Student: The target is a C_GCAxxG_C_C family protein from Coriobacteriaceae: MAINKDEIFLNRSEIKKEAARLHEMGYNCAQSVVCAMAPAIDLDADGAFVLAEGFGAGMGGMTETCGAVSGAVMALSQVESTGRDQIGSKVKTYKLSRELSARFASTNGSTVCRELKGIGSDAGALRSCPGCIDDAIDLAVDILVEQGAHEAGAR

The starting minibinder is: NDAGMTRKEIQIYDFSHFFRDLERGAPEAFSEQALRDFARAAENGDVNEMARILLEQMKKVLQ

In silico complex, binder last:
């Protein structure tokens, strides 16, 4: 089924509201992002919940990538991968993953959980967890819409 | 989004949320003293102590 990237853009506010709701229910940041996006990207949220779980809290110990970023990358992969039947899309998905991470870092100063939370810094937090979730969803949607416009322009 | 919070208020909110999630997921790893110490640190705005306790509890839960 083809993903309607323009509709994802139109639904962005509802997706962010749902991610915030899920996070307050007890989903971690990765689960919140990918599960909230799941209906819009034809993804089974039950499976996404399970697969995303270990990415929360910067992969369990706050030392690695923010879970919101990881969840957004999972969403990009769902939309842009050509799947097991057509192996070969990984260079494209690598580029999008790097772009999401670079934009997130440009806006927030880091992609690393503990750095975003200000642990070990006198300057305090760079961004709240709810803020990271919002930003990651916005960036994922932005990137997907740009990909849809690029594909249309290449005709 | 951060809703007009100071950077310290962000830390109090986030550390409290992480602490609650850990307690919910592994309540047997949390002593009454750890709960009171974390609550006192939050009440005092002592974000460095909150972080110390949070990281200590994460290590205990992961054992």
């Amino acid at each position: 089924m083809a993903i309607n990237k323009d509709e994802i853009f139109l639904n962005r506010s509802e997706i962010k509201k749902e991610a915030a709701r899920l996070h307050e229910m007890g989903y971690n940041c990765a689960q919140s992002v990918v599960c909230a996006m799941a209906p819009a990207i034809d993804l089974d949220a039950d499976g996404a919940f399970v697969l995303a779980e270990g990415f929360g809290a910067g992969m369990g110990g706050m030392t690695e990538t923010c879970g919101a970023v990881s969840g957004a990358v999972m969403a990009l992969s769902q939309v842009e991968s050509t799947g097991r039947d057509q192996i070969g899309s990984k260079v494209k998905t690598y580029k999008l993953s790097r772009e999401l991470s670079a934009r997130f870092a440009s806006t927030n100063g880091s992609t690393v959980c503990r750095e975003l939370k200000g642990i070990g810094s006198d300057a305090g937090a760079l961004r709240s967890c709810p803020g990271c979730i919002d930003d990651a969803i916005d960036l994922a949607v932005d990137i997907l819409v740009e990909q849809g416009a690029h594909e249309a322009g290449a005709r | 989004n951060d809703a007009g919070m100071t950077r310290k208020e962000i830390q109090i909110y986030d550390f409290s949320h992480f602490f609650r999630d850990l307690e919910r997921g592994a309540p047997e790893a949390f002593s009454e003293q750890a709960l009171r110490d974390f609550a006192r640190a939050a009440e005092n705005g002592d974000v460095n102590e909150m972080a110390r306790i949070l990281l200590e509890q994460m290590k205990k839960v992961l054992q």

All structures and effects on binding here are computed predictions, not measurements.

Does binding survive the binder swaps F15Y, N48H and K59E intact?

Tutor: Yes, and it is predicted to improve. On helix 1, Y15 keeps the old ring's contact with target I119, adds packing against K117 and hydrogen-bonds to its backbone, while binder Q11 loses its bonds to the target backbone. On helix 3, H48 only grazes target S121 and D122, and position 59 has no lasting contact either way. The tyrosine hydroxyl may be what helps, though the swaps come together. All three carry forward in the best design so far.

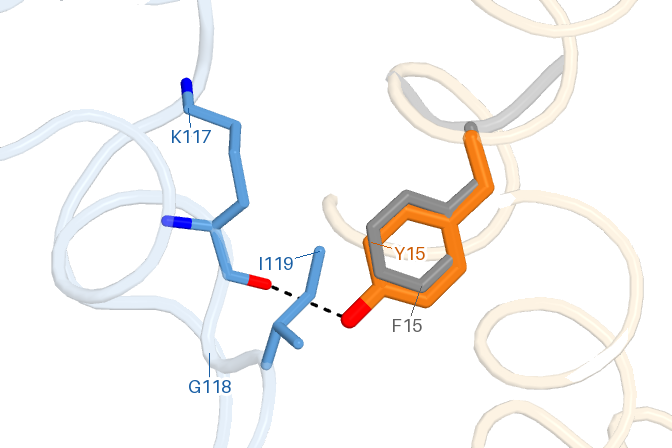
F15Y beside target K117, G118 and I119, with the old side chain gray, the new one orange and target residues blue. Dashes in these pictures mark polar contacts in a single prediction; the text counts only contacts that most of the models share.

Student: Would Y15F, L54F and L62K be a gain or a loss for binding?

Tutor: A large predicted loss. Without its hydroxyl, binder F15 lets go of target K117 and keeps only I119. Binder F54 rests more fully on target M62, while binder K62 loses the leucine's faint touch on target G60. Binder Q11 regains its bond to target K117, but the added contacts apparently cannot compensate.

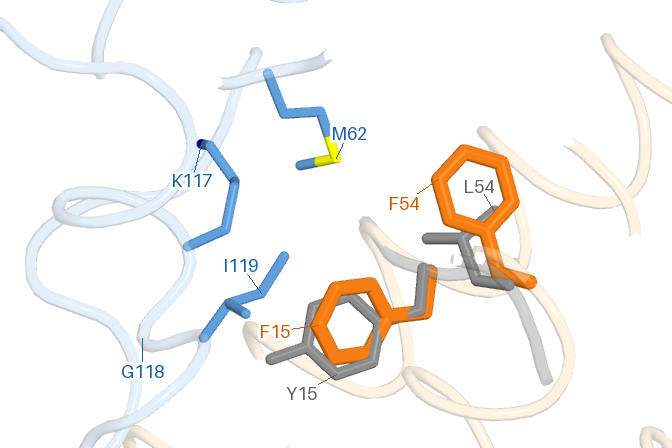
Y15F and L54F with target M62, K117, G118 and I119.

Student: How would you rate D2E, I10N and L54I for affinity: positive, negative or null?

Tutor: Strongly negative, the prediction says. In the best design so far, binder D2 forms a salt bridge with target R127 and hydrogen-bonds to S128, binder I10 lies against target A125 and S128, and binder L54 skims target M62. The mutant cannot be placed reliably, so its contacts are unknown. Making the hydrophobic position 10 polar is one possible cause.

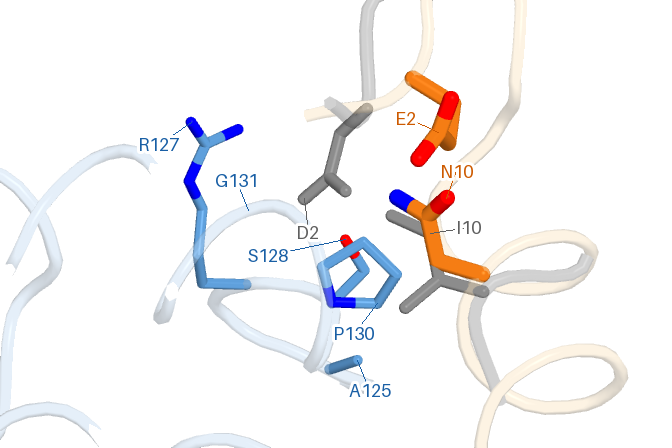
D2E and I10N with target A125, R127 and S128.

Student: Does binding hold up under F18M, R20K, A42K and H48E?

Tutor: No, it is predicted to weaken sharply. The binder's F18 ring nestles among target A57, M62, K117 and C129, whereas methionine keeps only M62. Binder E48 also brings a negative charge near target D122. Positions 20 and 42 stay off the target, so lost packing and charge repulsion are the likelier causes.

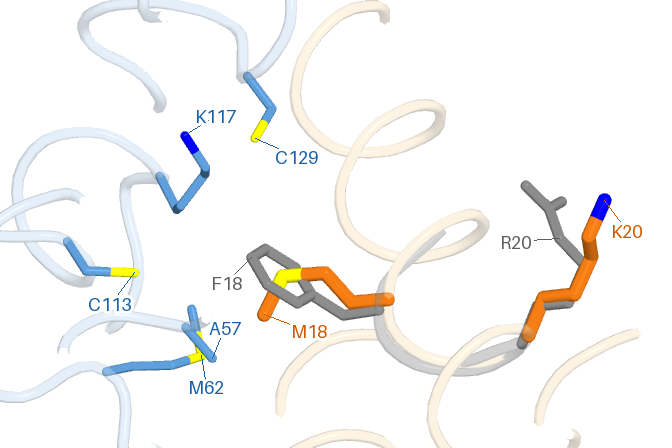
F18M and R20K with target A57, M62, K117 and C129.

Student: Is F18M paired with Y15F a gain or a loss?

Tutor: A loss, as modelled. Binder M18 again holds only target M62. Binder F15 still leans on target K117 and I119 but cannot make the tyrosine's hydrogen bond. Binder Q11 recovers its bonds to the backbone of target K117 and G118, which seems too little to make up the difference.

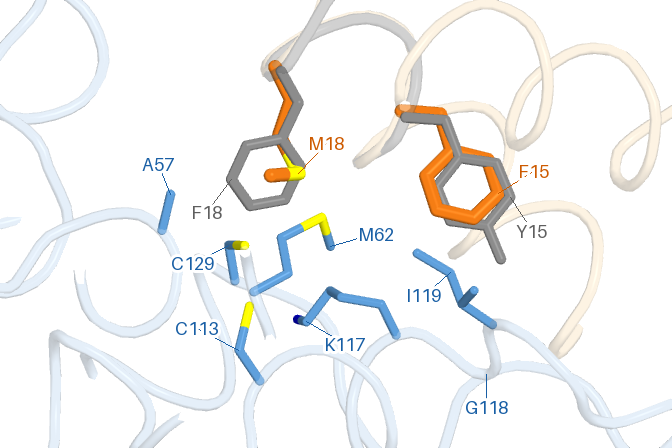
F18M and Y15F with target A57, M62, K117, I119 and C129.

Student: Are Q11Y and H48D positive, negative or null for affinity?

Tutor: Negative, by the prediction. Binder Y11 keeps the glutamine's contacts with target G124 and A125, adds G118 and bonds to the A125 backbone. However, binder I10 comes off target A125, binder Y15 stops packing against target K117, and D48 loses the histidine's light touch. The bulky ring may be making its contacts at its neighbours' expense.

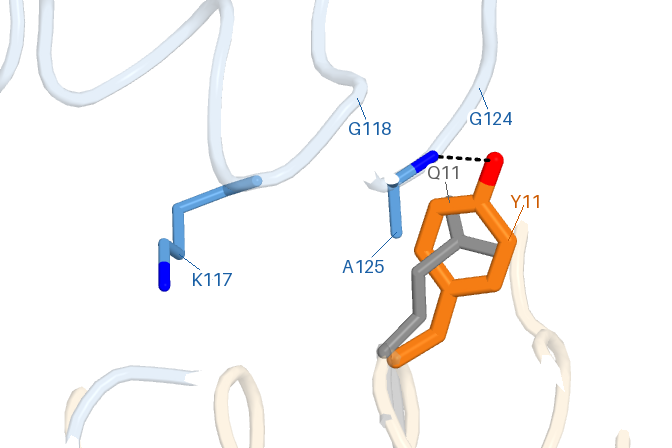
Q11Y with target K117, G118, G124 and A125.

Student: Does binding come through R7K and H17M intact?

Tutor: Yes, and the computed binding improves. Binder R7 hydrogen-bonds to the backbone of target A125, and K7 reaches that of A123 too, plausibly because its amine suits the loop's carbonyls. Binder M17 keeps the histidine's contact with target H23 and adds C129, a reasonable partner for a flexible, nonpolar side chain. Either swap could be responsible, and both join the best design so far.

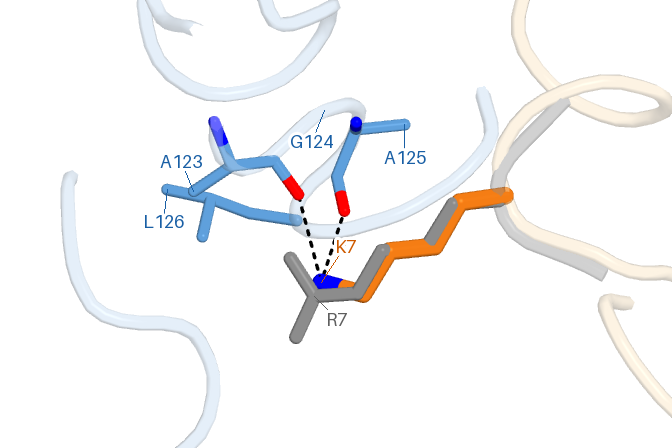
R7K with target A123, G124, A125 and L126.

Student: Would K7R and M58R bring a gain or a loss?

Tutor: A predicted loss. Going back to arginine at binder position 7 gives up the bond to target A123. Binder M58 sits against target G61 and M62; arginine keeps M62 but trades G61 for a bond to the G60 backbone. This patch may prefer an uncharged partner, though K7R could also explain the drop.

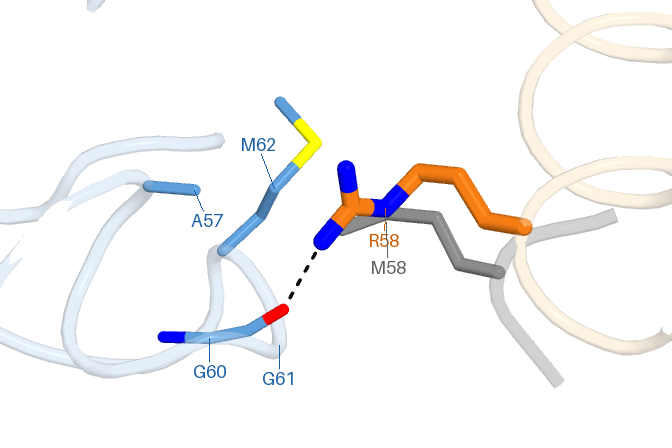
M58R with target A57, G60, G61 and M62.

Student: How do K7W and M58E rate for affinity?

Tutor: Very negative, as computed. No dependable bound arrangement emerges, so I can reason only from the old contacts. Tryptophan lacks the amine that binder K7 offers to target A123 and A125, and glutamate would put a charge where binder M58 covers target G61 and M62.

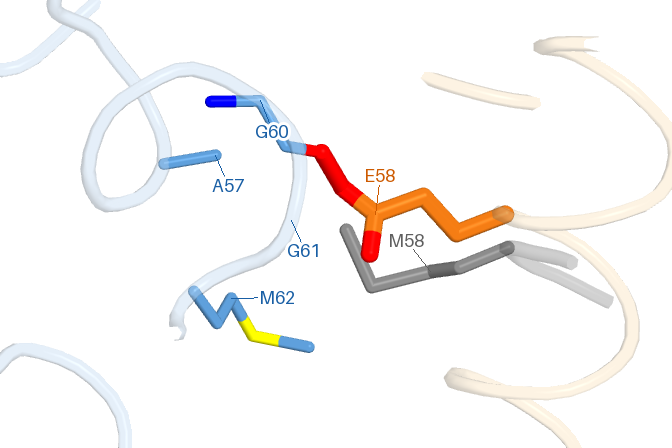
M58E with target A57, G60, G61 and M62.

Student: Does binding survive K7R, Y15F, M17H and H48N?

Tutor: Not intact; it is expected to weaken. These swaps restore starting residues and remove, in order, the bond to target A123, the bond and packing at K117, the contact with C129, and the brush with S121 and D122. Binder R7 picks up target G124 and binder Q11 bonds to target K117, but the replaced residues appear more useful as a group.

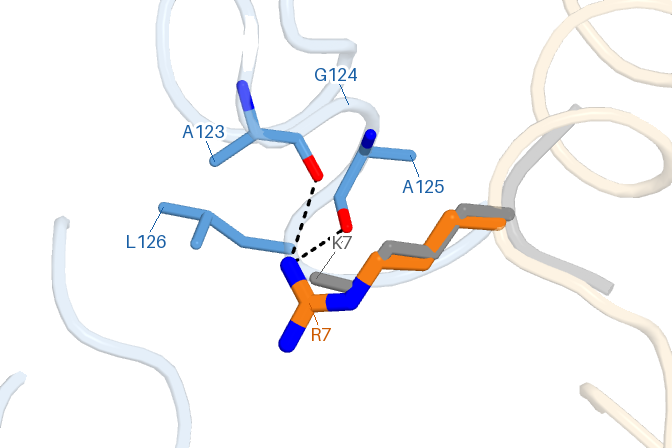
K7R with target A123, G124, A125 and L126.

Student: Would A29E and E32D be a gain or a loss?

Tutor: Neither one: predicted binding is about the same. Binder position 29 is in a loop and 32 is on helix 2, and neither engages the target before or after. The best design so far stays as it is.

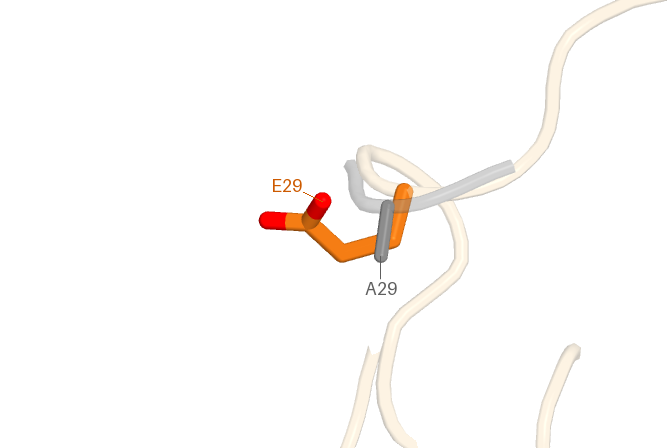
A29E, with no target residue near enough to be drawn.

Student: Positive, negative or null for F18I, L55K and M58K?

Tutor: Heavily negative for modelled affinity. The mutant has no trustworthy placement on the target. Isoleucine removes the binder's ring from among target A57, M62, K117 and C129. The lysines add charge where binder L55 meets target I119 and binder M58 meets target G61 and M62. Together they probably strip away too much hydrophobic packing.

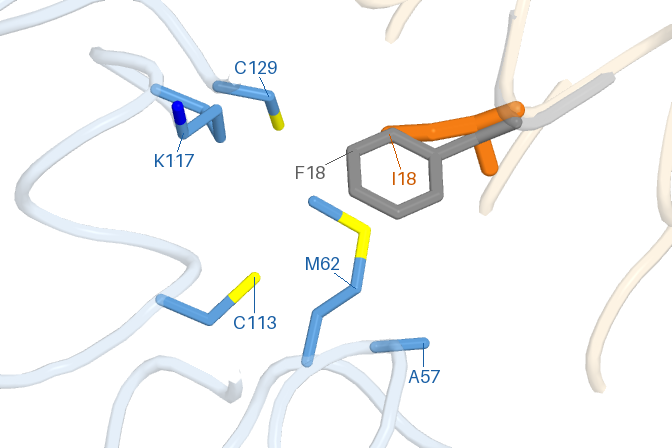
F18I laid onto the earlier design's pose, with target A57, M62, K117 and C129.

Student: Does binding withstand D2Q, M17H and F18N?

Tutor: No, it is predicted to weaken greatly. The binder's neutral Q2 loses target R127 and S128, and its H17 loses target C129. Binder N18 hydrogen-bonds to target K117 but packs only against M62. Elsewhere, binder L54 settles onto target M62, but binder D14 loses its salt bridge to target K117 and binder K7 its bond to target A125, suggesting that the disruption spreads along helix 1.

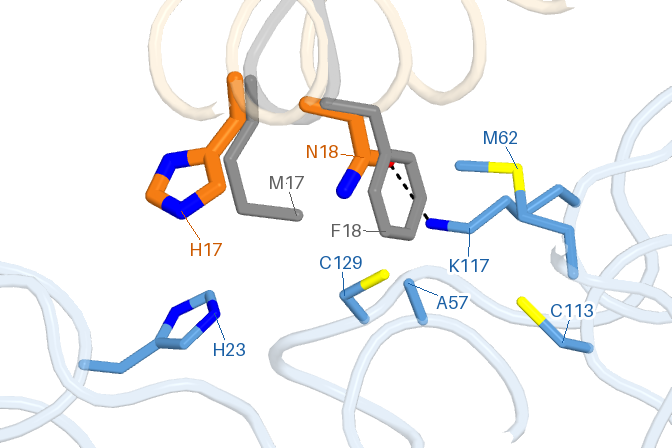
F18N and M17H with target H23, A57, M62, K117 and C129.

Student: Do D2E and L55K amount to a gain or a loss?

Tutor: A loss in computed binding. Binder E2 preserves the salt bridge to target R127 and the bonds to S128, though it no longer packs against R127. Binder K55 loses the leucine's contact with target I119, a hydrophobic residue unlikely to welcome a charge. The bond from binder K7 to target A125 also goes.

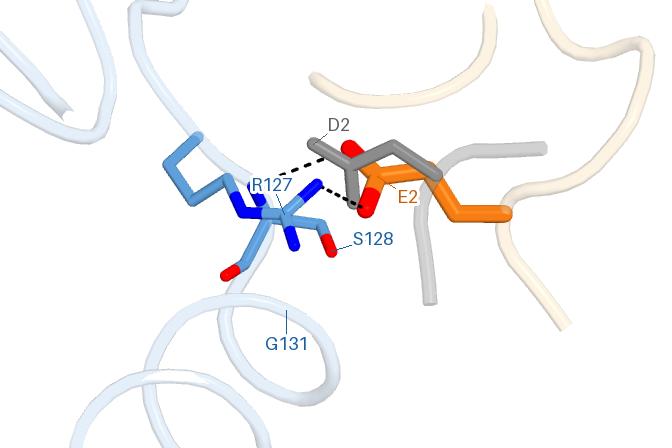
D2E with target R127, S128 and G131.

Student: How would you rate D2E together with Q11N?

Tutor: Negative, going by the prediction. Here binder E2 retains all of the aspartate's contacts. The shorter N11 bonds to the backbone of target K117 but leaves G124 and A125, and binder Y15 stops packing against target K117. That points toward Q11N, without clearing D2E.

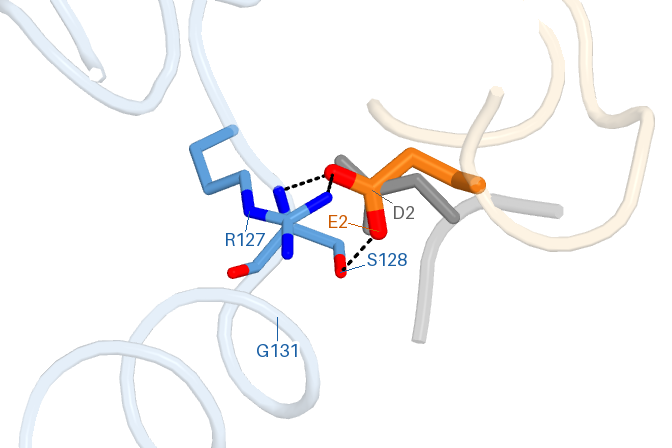
D2E beside target R127, S128 and G131.

Student: Does binding survive Y13E, E23Y, A29E and R36S intact?

Tutor: Yes, and it is predicted to improve, so all four swaps are kept. The contacts do not explain why. On helix 1, E13 gives up the tyrosine's packing against target P130, and binder M17 loses target H23. Binder positions 23, 29 and 36 have no lasting contact with the target before or after.

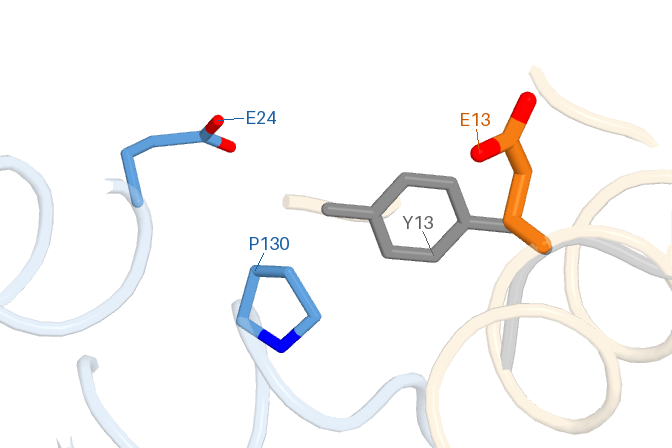
Y13E with target E24 and P130.

Student: Which design is best overall?

Tutor: That last mutant, which is predicted to bind far better than the start. It carries R7K, Y13E, F15Y, H17M, E23Y, A29E, R36S, N48H and K59E: NDAGMTKKEIQIEDYSMFFRDLYRGAPEEFSEQALSDFARAAENGDVHEMARILLEQMEKVLQ

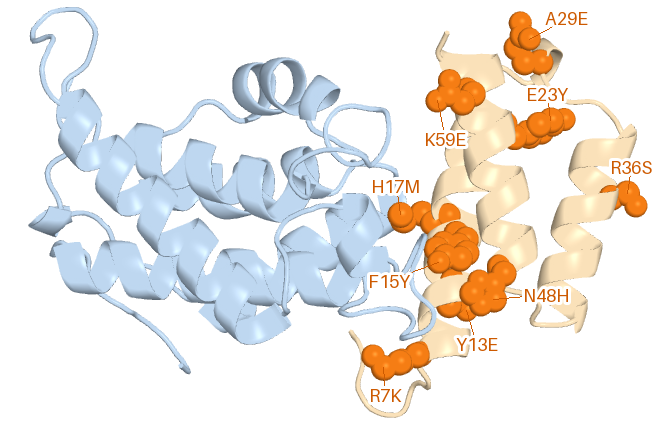
The final complex, with the target pale blue, the binder pale orange and side chains that differ from the start as orange spheres.

Student: What does this target want from a binder?

Tutor: No swap appears alone, so the preferences at each position are inferences. The predictions favor a helix 1 that offers polar groups to the target backbone: lysine at binder position 7 for the target loop around A125, tyrosine at 15 for target K117, and aspartate at 14, never varied, which bonds to target C129 and pairs with the charge of K117. Ahead of the helix, aspartate at 2 holds target R127 and S128.

For packing, they favor binder F18 among target A57, M62, K117 and C129, binder M17 on target C129, and binder I10 and Q11 around target A125. On helix 3, nonpolar L55 and M58 cover target I119, G61 and M62.

They disfavor replacing the ring at binder position 18, removing the hydroxyl at 15, and putting charges at 55 or 58. Mutants that alter binder D2, I10 or Q11 also fare worse, and a new hydrogen bond seems a poor trade when it costs established packing.